Mutating a Helical Minibinder Against AMS14_10825

The surface covered by the binder was a largely hydrophobic stretch of helices and a proline-rich loop, edged by arginines and glutamines. It belonged to the nucleoid-associated protein AMS14_10825 from unclassified Planctomycetota. All structures and binding outcomes described here were computed, and none was measured.

Target sequence: MAGIGDLVGMMRNLGGLQAKVQAAQDELARQTAEGSAGGGMVIAKVNGRLDLVDLVIEPEMAGDDVELLQDMVKAAVCQAMDKARDLQRQEFSKLLGGMPLPPGLEGLLGQ

Starting binder sequence: SPSRREIRRALRRAAREAVRTHEEAVRRIEEIEERGEEDEEELERLRERIAMSATIFVIALFLLDLV

Structure prediction before any mutation:
């Protein structure tokens, strides 16, 4: 009750909650996740909003087999995106921590 | 399977209903406090409604940015 009472006092102001959501979204934009393929020959970085923010390809890869390069880029990017989705789940869990969950929505904080 | 547009529409609807429910509960609490009414059971129900509607609002807004 005391914890809910404090949260309810803050939650009366939906503008303040909107600011907390915005802060969580801003944090996701700052966080990055990295994926790699070919033992590090291709590295992709994706932020928590799933923007591709960097792609590094070792020069040795750039002039050879285009299909192999495409496969490695896709693999690196997909790996980075999977990790970024984990960042989204972590930030979502932090945002909802301490808030009561409606019945049937408890799974949102799981995986 | 629902499209991104359908999901966004449902989330916007949920957010609007959460705002409406939230405002009604706040307004009711203010009436009780202004009139000096002593109904602790109703106040507790309204506090719970405020908490739930605020939670739904947060969930809807967060998900809208991702869809």
């Amino acid at each position: 009750m005391a914890g809910i009472g404090d949260l309810v006092g803050m939650m009366r102001n939906l503008g303040g909650l909107q600011a907390k959501v915005q802060a969580a979204q801003d944090e996701l934009a700052r966080q990055t996740a990295e994926g790699s393929a070919g033992g590090g020959m291709v590295i992709a970085k994706v932020n928590g909003r799933l923007d591709l923010v960097d792609l590094v390809i070792e020069p040795e890869m750039a002039g050879d087999d285009v299909e192999l390069l495409q496969d490695m880029v896709k693999a690196a990017v997909c790996q980075a995106m999977d990790k970024a989705r984990d960042l989204q789940r972590q930030e979502f869990s932090k945002l909802l921590g301490g808030m009561p969950l409606p019945p049937g929505l408890e799974g949102l904080l799981g995986q | 399977s629902p499209s991104r547009r359908e999901i966004r529409r449902a989330l916007r609807r949920a957010a609007r209903e959460a705002v409406r429910t939230h405002e009604e509960a706040v307004r009711r609490i203010e009436e009780i406090e202004e009139r000096g009414e002593e109904d602790e059971e109703e106040l507790e129900r309204l506090r719970e409604r405020i908490a739930m509607s605020a939670t739904i609002f947060v969930i809807a807004l967060f998900l809208l940015d991702l869809v």

The 67-residue binder met the target mainly through its second helix, which carried the interface positions from 47 to 66. Each mutant was made from, and compared with, the best design so far, called the template.

1. The first mutant combined H22L and E33D in the first helix. H22 had hydrogen-bonded to the backbone of target M11 and R12, and E33 had formed a salt bridge with R12. The predictions suggested that the pair made the binder less potent. The binder shifted, with L22 only grazing target L14 and D33 grazing I4. Leucine cannot make histidine's hydrogen bonds, and aspartate may have been too short for the bridge.

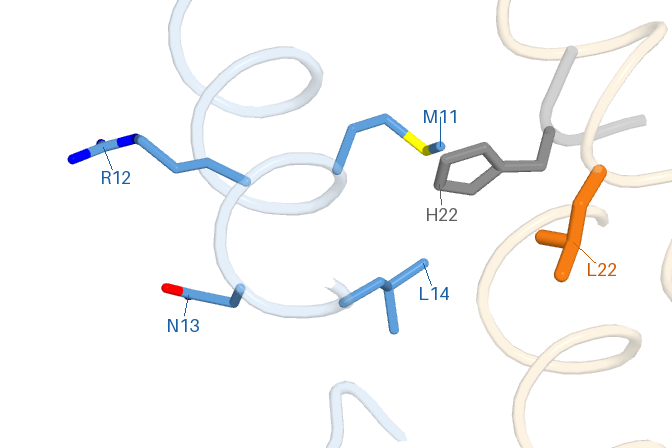
H22L beside target M11, R12 and L14, with the old side chain gray, the new one orange and target residues blue. In every panel, a dashed line is a polar contact in that particular model; the text goes by what most predictions agree on, which may be fewer bonds.

2. M52F replaced a methionine lying against target loop residues P100, L101 and P102. Predicted binding improved, and this mutant became the template. Phenylalanine kept those contacts and also reached P103, probably because a flat aromatic face fits well against proline rings.

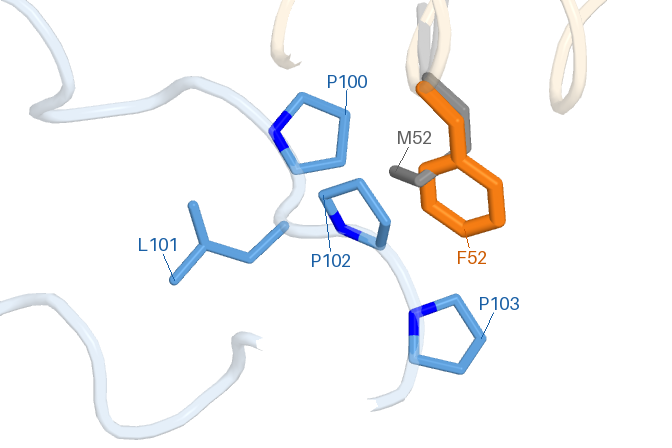
M52F beside target P100, L101, P102 and P103.

3. I50V and I56T trimmed two isoleucines, the first touching target M11 and R12, the second P102. With both in place, modelled binding was stronger, and both entered the template. V50 lay against target V8 and R12, T56 hardly reached P102, and binder H22 lost its hydrogen bond to R12. These contacts did not explain the gain, and neither mutation could be credited alone.

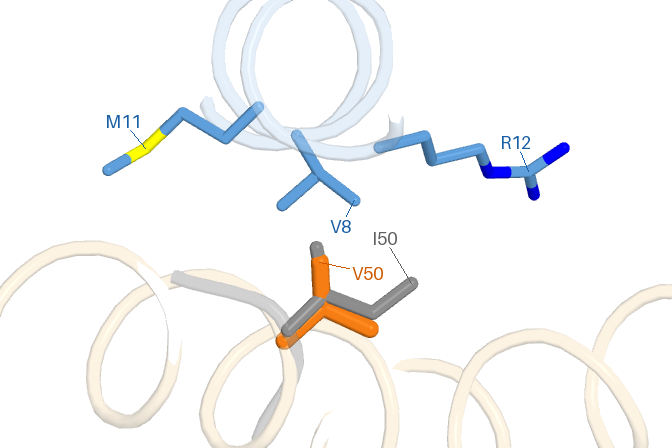
I50V beside target V8, M11 and R12.

4. R47I changed an arginine resting on target V8, while F52S changed the ring covering P100 to P103. Computed affinity diminished sharply. I47 kept V8 and added target I4, but S52 only brushed P102. Uncovering the loop was the likelier cause, although the two effects were not separated.

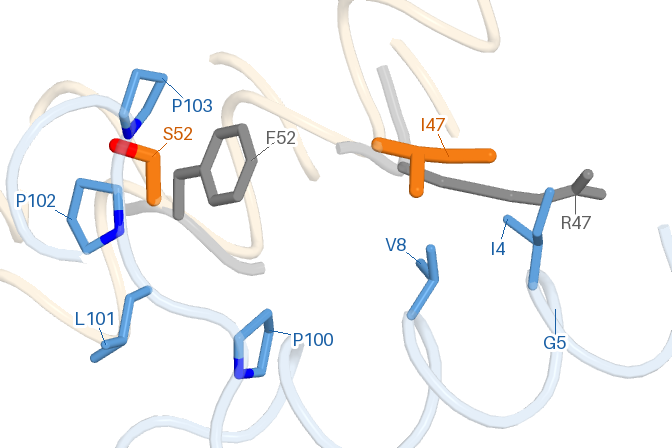
F52S and R47I with target I4, V8 and P100 to P103.

5. V58A shortened a valine nestled among target L17, V21, L95 and M99. It appeared from the model that this left affinity lower. Alanine retained only L17, and binder L61 lost contact with target V21. Removing two methyl groups probably left a hydrophobic hollow underfilled.

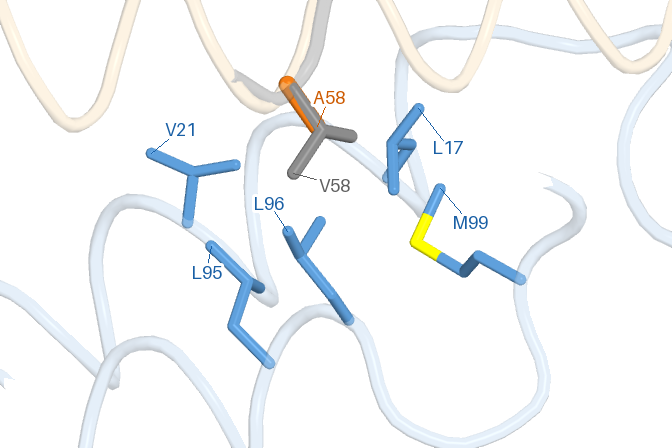
V58A among target L17, V21, L95 and M99.

6. A54L enlarged an alanine that sat against target M11. The mutation was predicted to hurt binding badly. Leucine met target L14 and L17 instead, while binder H22, E33 and V50 lost their contacts with target R12. The larger side chain may have wedged apart surfaces that alanine had allowed to meet.

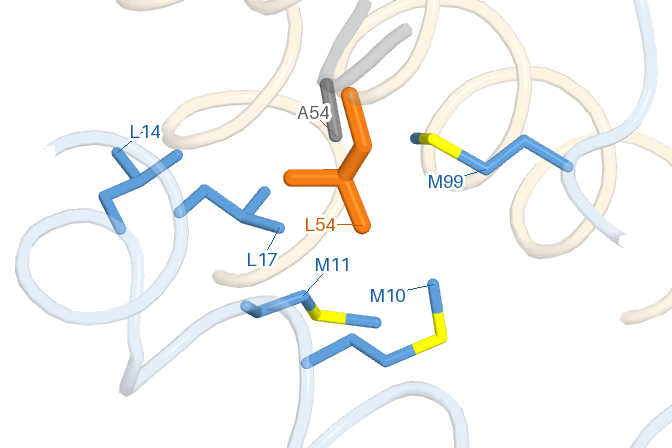
A54L beside target M11, L14 and L17.

7. V50M lengthened the valine next to target V8 and R12. The resulting binder was expected to be about as potent as the template, which kept its valine. Methionine touched target M11 and R12, suggesting that this site could accommodate nonpolar side chains of different lengths.

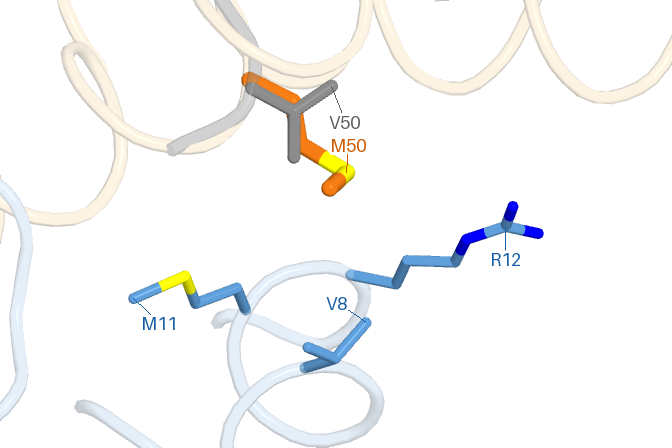
V50M beside target V8, M11 and R12.

8. F62D put a carboxylate in place of a ring packed against target L28, F92 and L95. Predicted binding deteriorated severely, and the model could not place the binder reliably. Aspartate removed much nonpolar surface and would presumably have been costly to bury among these residues.

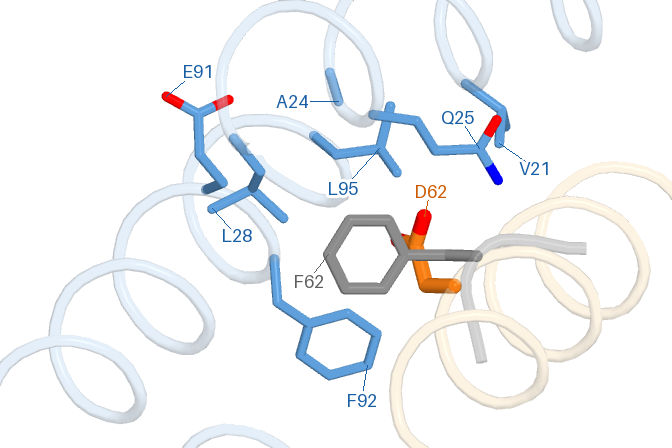
F62D laid onto the earlier design's pose, near target L28, F92 and L95.

9. F62N replaced the same ring and was paired with D65L. D65 had touched target Q25 and formed a salt bridge with R49. With these mutations, modelled binding was far weaker, and the binder's position was again uncertain. Loss of the ring could have accounted for this, given F62D, but the role of leucine remained unresolved.

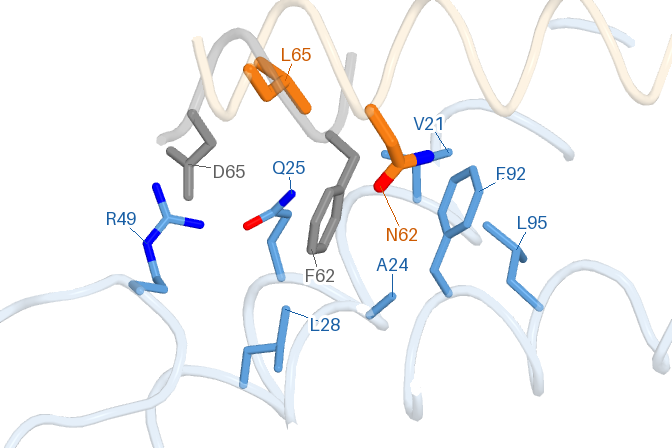
F62N and D65L near target Q25, L28, R49, F92 and L95.

10. D65P changed only the aspartate that contacted target Q25 and R49. Computed affinity improved, and the mutation joined the template. Proline kept Q25 but gave up the salt bridge, while binder F62 gained contact with target E91. An exposed ion pair may have been worth little, and proline, usually disruptive within a helix, may have reshaped this helix end favorably.

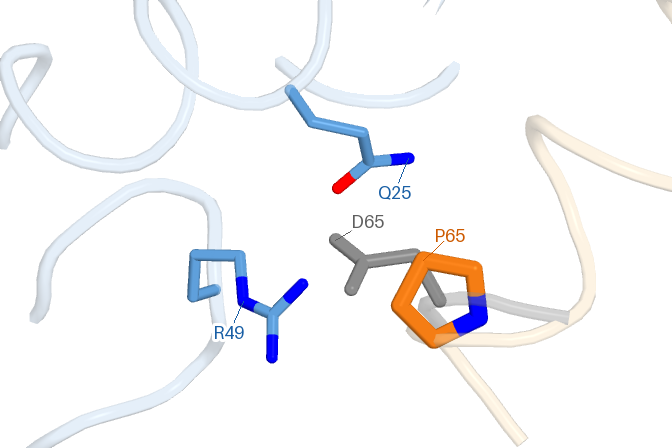
D65P beside target Q25 and R49.

11. I29V shortened a first-helix residue that scarcely reached target R12, and V58N put an amide among target L17, V21, L95 and M99. By prediction, the pair left affinity much lower. No reliable binding arrangement emerged. Asparagine was the likelier cause, since its polar group would have faced hydrophobic side chains, but it was not tested alone.

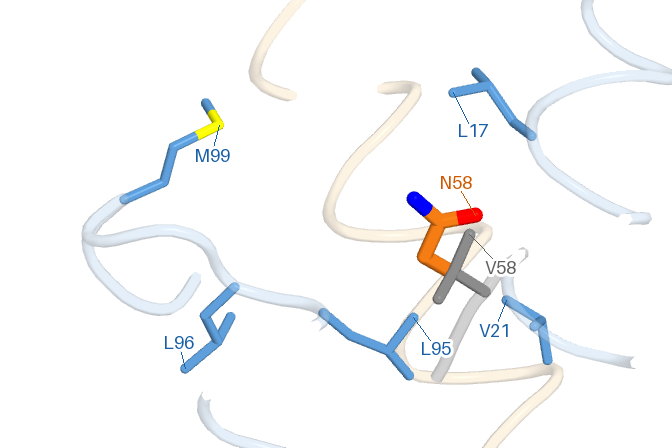
V58N among target L17, V21, L95 and M99.

12. V50Q altered a valine now touching target M11, and F57M altered a ring lying on L14 and Q18. Together they seemed, in the model, to hurt binding. M57 kept the ring's partners and added target L17, but Q50 only skimmed R12. Binder E33 lost its salt bridge, and A51 and A54 lost contacts too. Either mutation could have loosened the fit.

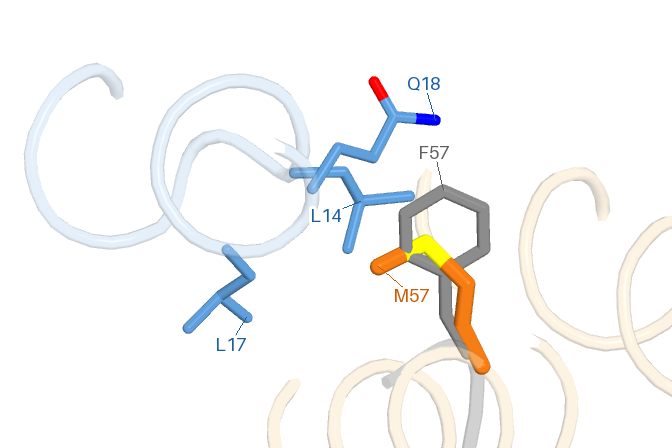
F57M beside target L14, L17 and Q18.

13. F62G removed a side chain that by now contacted target A24, L28, E91, F92 and L95. The predictions indicated a far less potent binder, with no dependable placement on the target. Glycine added no charge, so the empty space, perhaps with a less stable helix, was the probable cause.

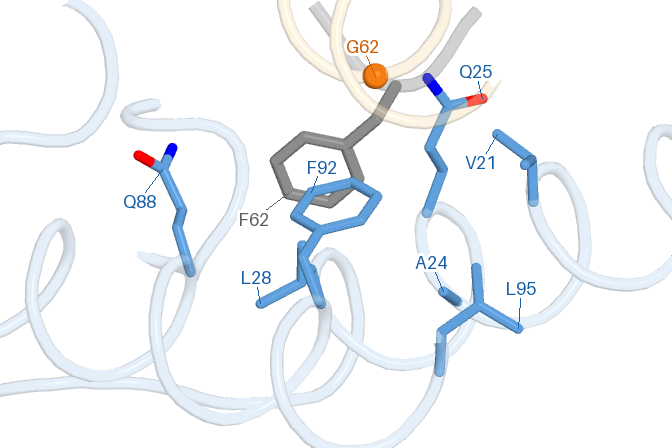
F62G near target A24, L28, F92 and L95.

14. F62L offered that same patch an aliphatic side chain. Predicted binding fell steeply. Leucine kept target F92 and L95 and reached V21 and L96, but missed A24, L28 and E91, while binder I59 lost F92. Hydrophobicity alone was apparently insufficient, and the site seemed to need the ring's size and shape.

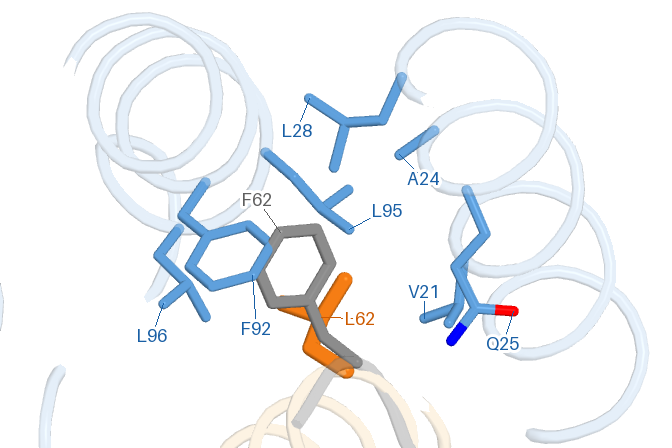
F62L among target V21, L28, F92, L95 and L96.

15. L66D changed the penultimate residue, a leucine resting on target Q88. With aspartate there, modelled binding was much weaker. D66 made no consistent target contact, and binder F62 slipped from target A24 and E91. Leucine may have helped to seat the helix end that carried the ring.

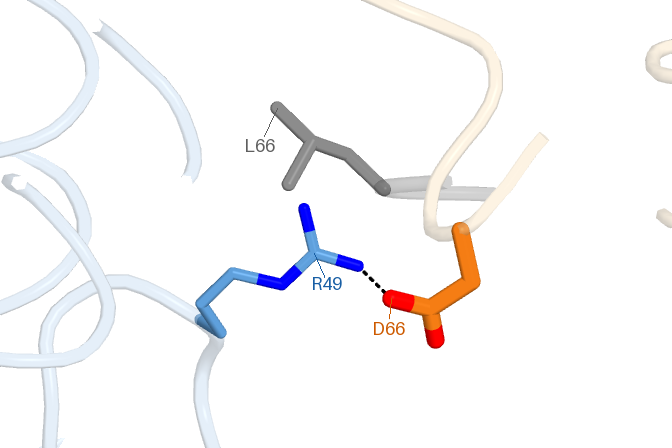
L66D near target R49, with the old binder laid onto the new pose.

16. H22Q and T55M changed two residues hydrogen-bonded to the target backbone, H22 at M11 and T55 at P100. T55 had also nestled against P100 to P102. Computed affinity dropped greatly. Q22 preserved the bond to M11, but M55 had no hydroxyl for P100, and binder F52 lost target P100 and L101. This pointed to a disturbed grip on the loop, though glutamine could have contributed.

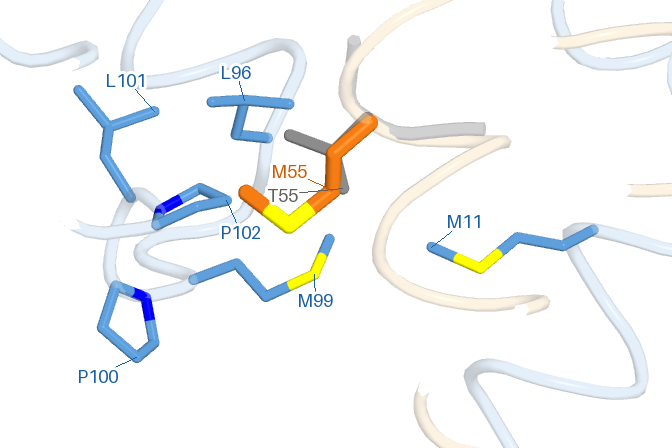
T55M beside target M99, P100, L101 and P102.

17. I59T changed an isoleucine touching target F92, L96 and L108, and P65R changed the proline beside Q25. The pair appeared to leave predicted affinity far lower. R65 kept Q25 and hydrogen-bonded to target Q22, but T59 retained only F92, and binder F52 and F62 lost some contacts. Lost hydrophobic packing probably outweighed the new bond, although removing proline may also have mattered.

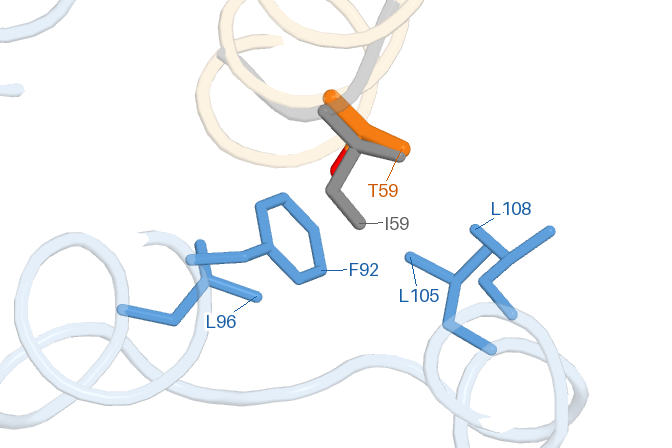
I59T near target F92, L96, L105 and L108.

The best design overall was mutant 10, carrying I50V, M52F, I56T and D65P. It was predicted to bind far better than the starting binder, and its interface was modelled with confidence.

Final binder sequence: SPSRREIRRALRRAAREAVRTHEEAVRRIEEIEERGEEDEEELERLRERVAFSATTFVIALFLLPLV

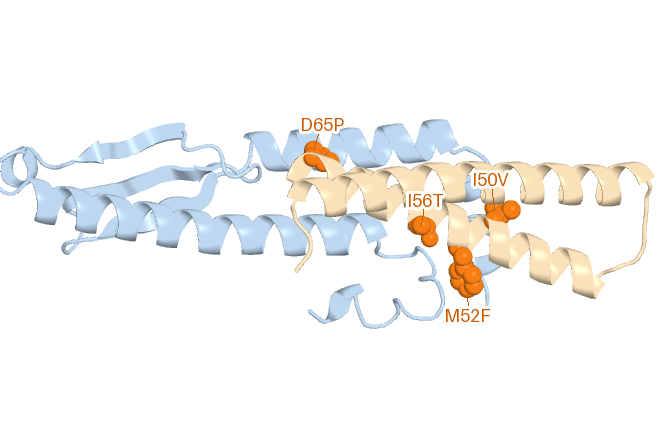
The final complex, with the target pale blue, the binder pale orange and side chains that differ from the start as orange spheres.

For this target, the predictions favored a closely fitted hydrophobic face on the binder's second helix. Phenylalanine suited position 62, against target L28, F92 and L95, and position 52, against the proline-rich loop. Valine at 58 filled a nonpolar hollow, alanine at 54 allowed close approach, and leucine at 66 supported the helix end. Position 50 accepted valine or methionine, and proline surpassed aspartate at 65. Evidence from paired mutations, which was less certain, favored keeping isoleucine at 59, the threonine hydrogen bond at 55, and the polar contacts of H22 and E33. The changes to avoid were a small, polar or aliphatic replacement at 62, a smaller or polar residue at 58, bulk at 54 and a negative charge at 66.